Stepwise replacements in a nanobody against a heavy-metal-associated domain

The target was a heavy-metal-associated domain-containing protein from Eubacteriales.

Target sequence: MKAVLKVSGMNDSTDIREIQNVISEIEGIIASEVALKKKEVTIIYNNMYVELESIIGRIEDLGYTVI

Starting nanobody, numbered sequentially along the chain: QVKLEESGGGSVQAGGSLRLSCAASGHIYSTDTMGWFRQVPGKEREGVARIRTGDGSTWYADSVRDRFTISQDNAKNTVYLQMNSLKLEDTAIYYCTLLRIIYGAVPTATRVWGQGTQVTVSS

The predicted pose of the binder on its target:
Amino acid sequence: MKAVLKVSGMNDSTDIREIQNVISEIEGIIASEVALKKKEVTIIYNNMYVELESIIGRIEDLGYTVI
Amino acid sequence: QVKLEESGGGSVQAGGSLRLSCAASGHIYSTDTMGWFRQVPGKEREGVARIRTGDGSTWYADSVRDRFTISQDNAKNTVYLQMNSLKLEDTAIYYCTLLRIIYGAVPTATRVWGQGTQVTVSS
Repeated sequence: MKAVLKVSGMNDSTDIREIQNVISEIEGIIASEVALKKKEVTIIYNNMYVELESIIGRIEDLGYTVI
Repeated sequence: QVKLEESGGGSVQAGGSLRLSCAASGHIYSTDTMGWFRQVPGKEREGVARIRTGDGSTWYADSVRDRFTISQDNAKNTVYLQMNSLKLEDTAIYYCTLLRIIYGAVPTATRVWGQGTQVTVSS
């Protein structure tokens, strides 16, 4: 599965690193990419292991907002 | 199109309690997540609590865990936030929100916000 999330609150490379780190900890994540200028997080994941709602929750736990 | 309407905000002394309500109009999917964010003027919104409507699973921010309880009444399409042991730092505008994921070839996330309700905690 591929998802593209619009995420507010990302301002610099520190935010990229935080988001990528938390996503990488989730079982079932294959790849992720953060496009800072577009305010987008792209995620490739196995939906047998994780639901997209859970991935979004982990991002928002850090203080970002998925819109 | 879903619309959200908050109510129950107001003023209360520290240590007191309030109950917020958020009524949703339109069709609510079992995969929707409803919840609450709050915002202190001059600061960014922060997540407070959320509930997945279909299975009732919940999440709470650390700052409110054990003091706030989110619940739902599916018959009324309404989500509640019971706020106990309120502190001065809980003063904020509280926004109801709904997150919906549309599953197609590429899943798409859509978020809806209410207008907000003021909660003020005084000493």

All structures and binding effects described here were computed, and none was measured.

Step 1 applied R50K+I101G to the starting design, the first reference. The binder's Arg50, in CDR2, formed a salt bridge with target Asp61 and a hydrogen bond to the Gly57 backbone, while Ile101, in CDR3, lay against target Leu52, Glu53 and Ile56. The pair gave a predicted decline in binding and was dropped. The variant could not be placed reliably on the target. Lysine offers fewer hydrogen bonds and glycine no side chain, so either could have been responsible.

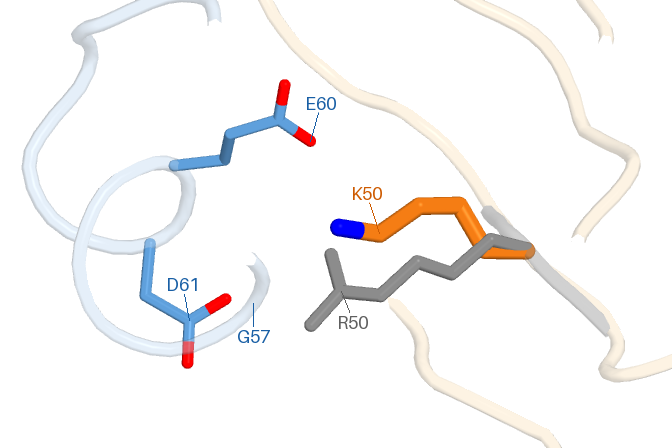
R50K laid onto the earlier pose near target Gly57, Glu60 and Asp61, with the old side chain gray, the new one orange and target residues blue. In every panel, a dashed line is a polar contact in that particular model; the description keeps to bonds found in a majority of the models.

Step 2 tested A105S at a CDR3 alanine with no steady target contact. Relative to the reference, it seemed to leave modelled complex formation unaffected. Serine found no lasting partner either, and alanine stayed.

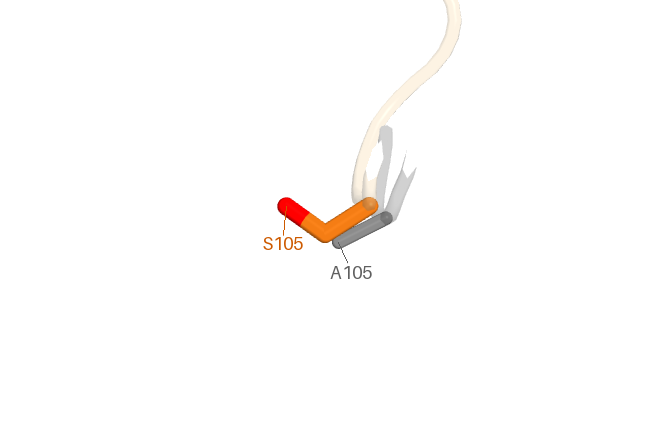
A105S, with no target residue close enough to draw.

Step 3 combined Y103Q+P107Q in CDR3. Tyr103 hydrogen-bonded to target Glu53, and Pro107 rested on target Met1 and Leu52. The predicted effect on binding was strongly favorable, and the variant became the reference. Gln103 made no steady contact, but Gln107 touched target Met1, Ala3 and Leu52, hydrogen-bonded to Tyr45, and paired backbone to backbone with Lys2 and Val4. The binder's Val106 also settled against Lys2 and Ala3, and its Arg52 gained a hydrogen bond to Ser54. Proline lacks a backbone NH, so removing it plausibly let the loop pair with the target's first strand, though the two replacements were not separated.

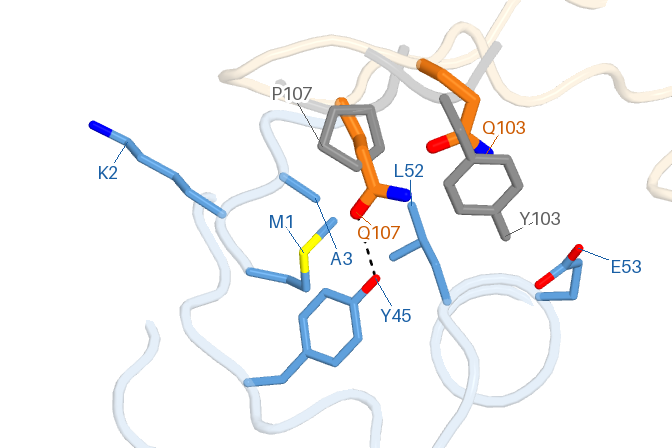
Y103Q+P107Q with target Met1, Lys2, Ala3, Tyr45, Leu52 and Glu53.

Step 4 tried A109V in CDR3, where alanine grazed target Leu5, Val66 and Ile67. The replacement was predicted to leave binding about intact and was not kept. Valine made fuller contact with Val66, apparently to no net benefit.

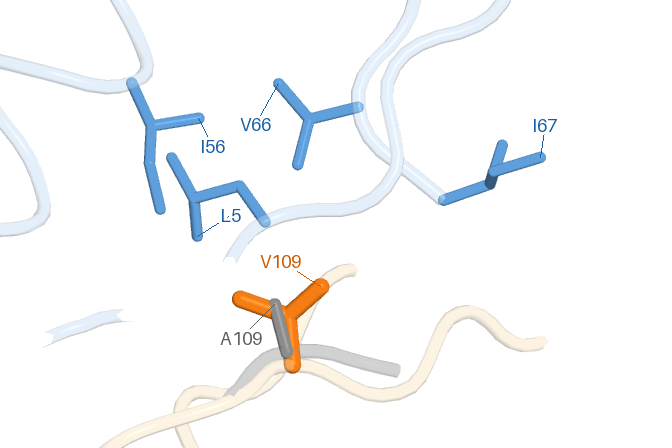
A109V with target Leu5, Ile56, Val66 and Ile67.

Step 5 made T31S in CDR1, at a threonine that only brushed target Glu53. Judged against the reference, the computed effect was neutral. Serine brushed the same residue, suggesting that the lost methyl group did little, and threonine was retained.

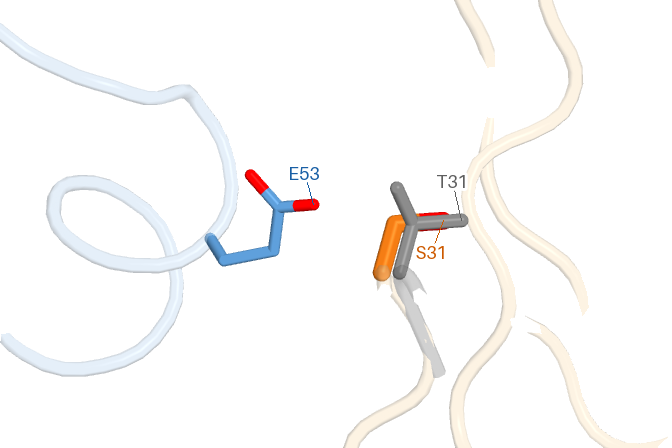
T31S beside target Glu53.

Step 6 introduced L99F in CDR3, where leucine sat against target Ile56 and Val66. This left the nanobody a much weaker predicted binder, and leucine stayed. Phenylalanine touched the same two residues, but the hydrogen bonds from binder Arg50 to the Gly57 backbone and from Arg52 to Ser54 disappeared. The larger ring may have pushed CDR2 away from the target helix.

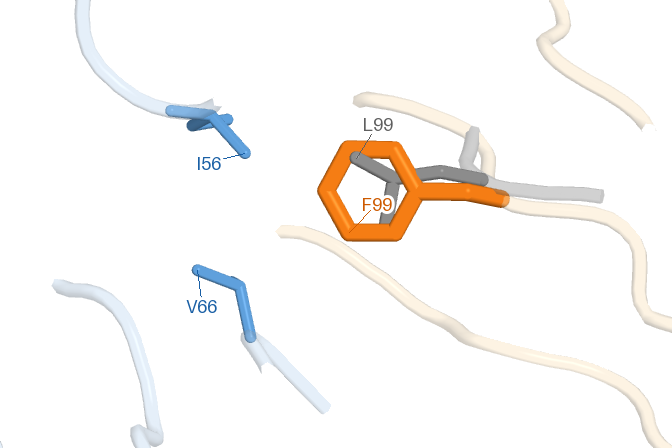
L99F with target Ile56 and Val66.

Step 7 tested R52W in CDR2. The arginine formed a salt bridge with target Glu51 and a hydrogen bond with Ser54. The replacement gave no real shift in predicted binding and was set aside. Tryptophan lay across Glu51 and Glu53, and its broad surface perhaps compensated for the lost polar bonds.

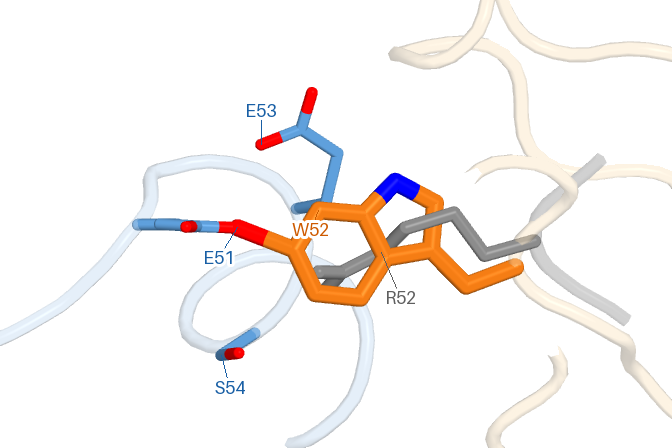
R52W with target Glu51, Glu53 and Ser54.

Step 8 joined W59Y+R111E. Trp59, on the CDR2 side, leaned on target Asp61 and hydrogen-bonded to it. Arg111, in CDR3, formed a salt bridge with target Glu60, hydrogen-bonded to the Val66 backbone and touched Ile67. Relative to the reference, the pair seemed to strongly disfavor modelled complex formation and was discarded. No dependable pose emerged. Glu111 would have faced a like charge in Glu60, a likely source of repulsion, although Tyr59 may have contributed.

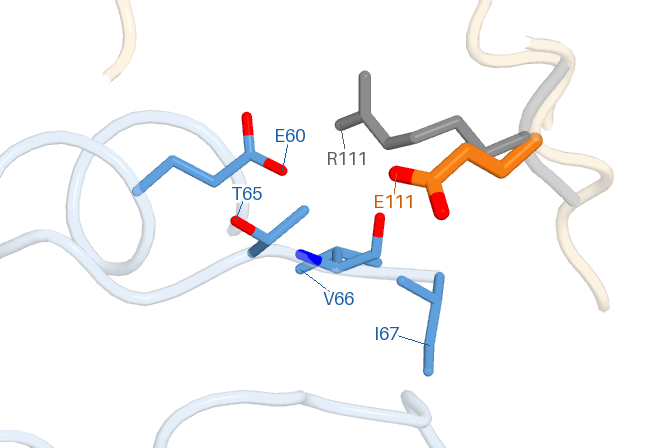
R111E laid onto the earlier pose near target Glu60, Thr65, Val66 and Ile67.

Step 9 changed that same Glu60-bridging arginine alone, with R111N. The predicted effect on binding was strongly detrimental, so arginine stayed. Asparagine preserved the contacts with target Val66 and Ile67 but lost the salt bridge, and binder Arg52 lost its bond to Ser54. This pointed to the long, positive side chain as an important anchor.

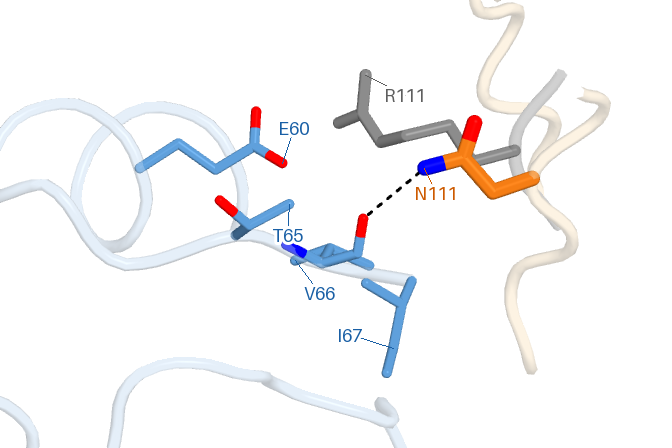
R111N with target Glu60, Thr65, Val66 and Ile67.

Step 10 made I101V, trimming the isoleucine that lay against target Leu52, Glu53 and Ile56. The replacement was predicted to raise binding, and the variant became the reference. Valine kept Leu52 and Glu53 but gave up Ile56, and the bond from binder Arg52 to Ser54 went too. These losses did not explain the gain, though a smaller nonpolar group may have seated more easily.

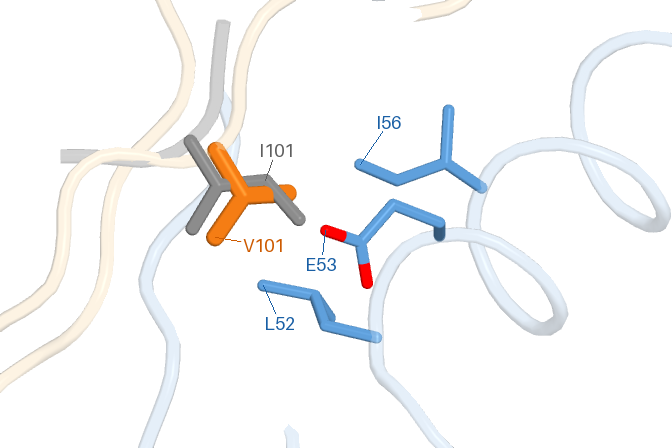
I101V with target Leu52, Glu53 and Ile56.

Step 11 tested V101N at the valine now touching target Leu52 and Glu53. Judged against the reference, the computed effect was a large reduction in binding, and valine stayed. Asparagine held both contacts and added a hydrogen bond to Glu53. However, binder Gln107 lost Tyr45 and Leu52 while picking up contact with Lys2. A polar amide probably suited the surface of Leu52 poorly and unsettled the loop.

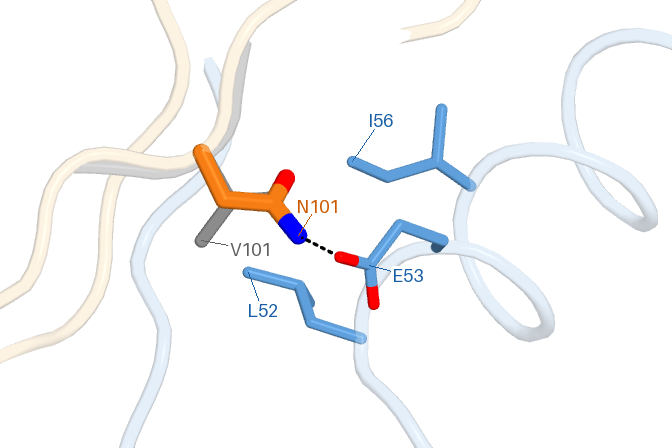
V101N with target Leu52, Glu53 and Ile56.

Step 12 repeated A109V on the Val101 reference, where the alanine lightly touched target Leu5, Ile56, Val66 and Ile67. It left the nanobody a weaker predicted binder and was not kept. Valine again met Val66, but binder Gln107 gained contact with Lys2 and lost its hydrogen bond to Tyr45. Since the same replacement had been neutral earlier, tolerance for bulk here seemed to depend on the rest of the loop.

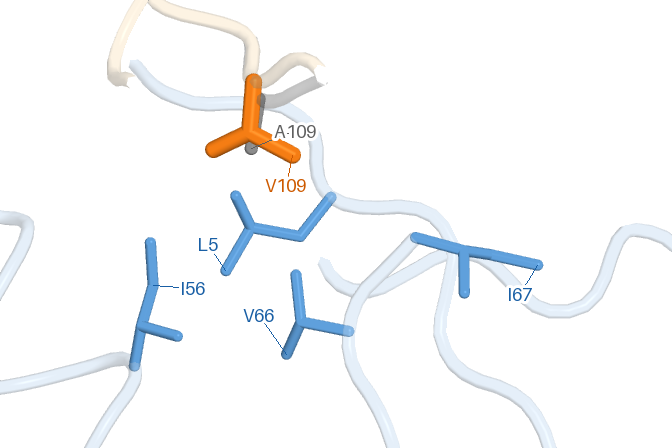
A109V with target Leu5, Ile56, Val66 and Ile67.

Step 13 restored two starting residues with V101I+Q107P. Val101 touched target Leu52 and Glu53, while Gln107 paired with the first strand and contacted Met1, Ala3, Leu52 and Tyr45. The pair gave a steep decline in predicted binding and was dropped. No trustworthy pose was found. Ile101 had been compatible with a defined complex in step 3, so proline's disruption of the strand pairing was the likelier main cause.

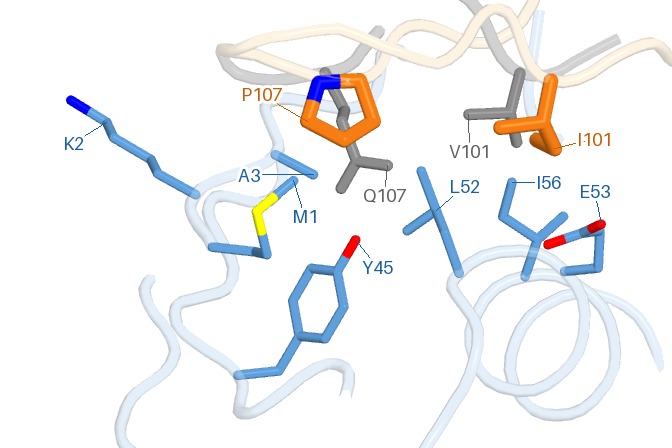
V101I+Q107P with target Met1, Lys2, Ala3, Tyr45, Leu52, Glu53 and Ile56.

Step 14 returned to T31S, with the threonine still at the fringe of target Glu53. Relative to the reference, modelled complex formation again seemed unaffected. Serine remained just as peripheral and was not adopted.

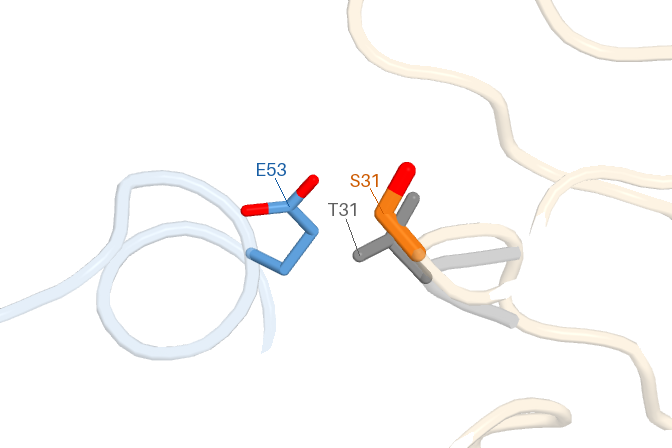
T31S beside target Glu53.

Step 15 combined W59K+V106M. Trp59 contacted and hydrogen-bonded to target Asp61, and Val106 lay along target Lys2, Ala3 and Val4. The predicted effect on binding was detrimental, and the reference stood. Lys59 formed a salt bridge with Asp61 and binder Arg50 moved against Gly57, but Met106 lacked the Ala3 contact and Gln107 lost Leu52. Either the loss of tryptophan's broad surface or a poorer fit along the strand could have outweighed the new charge pair.

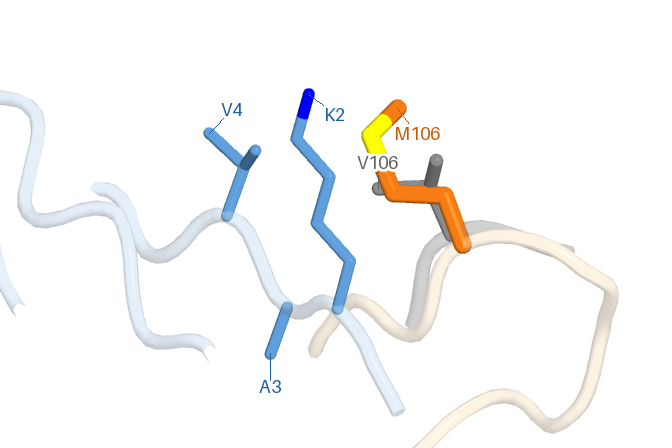
V106M with target Lys2, Ala3 and Val4.

Step 16 tried T108I+R111H in CDR3. Thr108 skimmed target Val4, and Arg111 engaged target Glu60, Val66 and Ile67. The pair was predicted to lower binding sharply and was discarded. The variant had no convincing pose. Histidine, shorter and mostly uncharged, probably could not sustain the salt bridge, while the part played by Ile108 remained unknown.

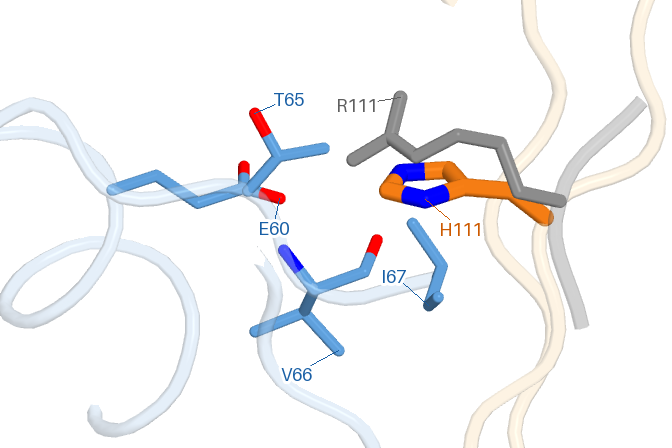
R111H laid onto the earlier pose near target Glu60, Thr65, Val66 and Ile67.

Step 17 paired T31N+W59R, replacing the threonine near target Glu53 and the tryptophan bonded to target Asp61. Judged against the reference, the computed effect on binding was an improvement, and both replacements were carried forward. Asn31 only grazed Glu51 and Glu53. Arg59 both lay against Asp61 and formed a salt bridge with it, and binder Arg50 gained contact with Gly57. Arginine may have combined the surface contact of tryptophan with the charge of lysine, although its effect was not isolated from that of Asn31.

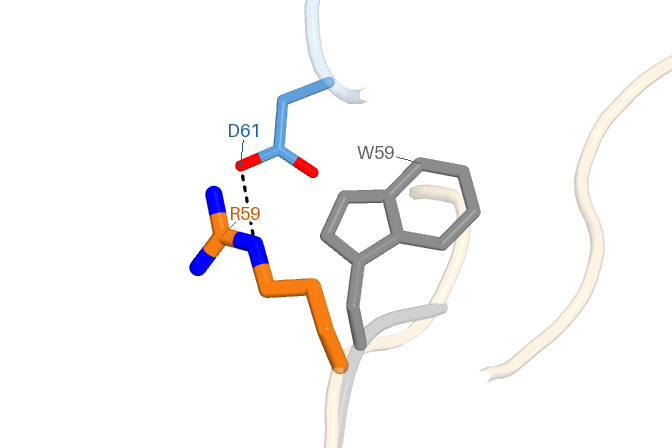
W59R beside target Asp61.

Step 18 applied R59T+R111N to the arginines that bridged to target Asp61 and Glu60, respectively. This left the nanobody a far weaker predicted binder, and both arginines stayed. Thr59 made no lasting contact, Asn111 hydrogen-bonded to Glu60 and the Val66 backbone, and the binder's framework Phe37 shifted from Thr65 to Glu60. Neutral hydrogen bonds apparently could not stand in for the salt bridges, consistent with step 9.

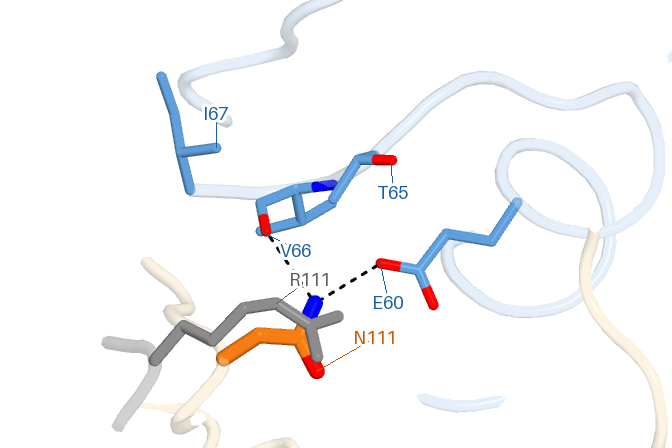
R111N with target Glu60, Thr65, Val66 and Ile67.

Step 19 tested V101Y+T108N. Val101 rested on target Leu52 and Glu53, and Thr108 just reached target Val4. The pair gave a large decline in predicted binding and was not kept. No reliable pose was obtained. Tyrosine was probably too bulky for a site where valine had outperformed isoleucine, but Asn108 could not be ruled out.

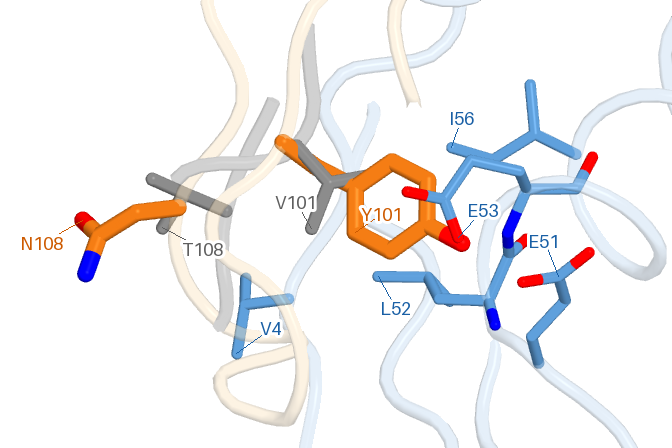
V101Y+T108N laid onto the earlier pose near target Val4, Glu51, Leu52, Glu53 and Ile56.

The best design overall came from step 17 and carried T31N+W59R+I101V+Y103Q+P107Q. It had a confidently modelled interface and was predicted to bind far better than the start.

Final sequence: QVKLEESGGGSVQAGGSLRLSCAASGHIYSNDTMGWFRQVPGKEREGVARIRTGDGSTRYADSVRDRFTISQDNAKNTVYLQMNSLKLEDTAIYYCTLLRVIQGAVQTATRVWGQGTQVTVSS

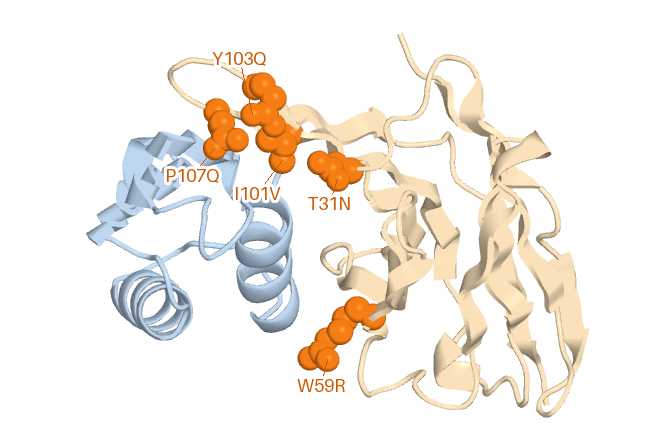
The whole final complex, with the target pale blue, the binder pale orange and side chains that differ from the start as orange spheres.

The predictions favored a binder that engaged three parts of this target. Along the first strand, the best designs had Val106 against target Lys2 to Val4, and Gln107 pairing with that backbone and bonding to Tyr45. At the acidic end of the helix, they had long, positive side chains, with Arg111 on target Glu60 and Arg50 and Arg59 on Asp61. Between these, the predictions favored modest nonpolar residues, Leu99 on target Ile56 and Val101 on Leu52 and Glu53. The binder's framework Phe37 and Trp113 completed the interface at target Thr65.

Binder positions 31, 52 and 105 tolerated the single replacements tried. The predictions argued against phenylalanine at 99, asparagine at 101, loss of arginine at 111 and, alongside Val101, valine at 109. On the evidence of paired replacements only, they also disfavored proline at 107 and glycine or tyrosine at 101.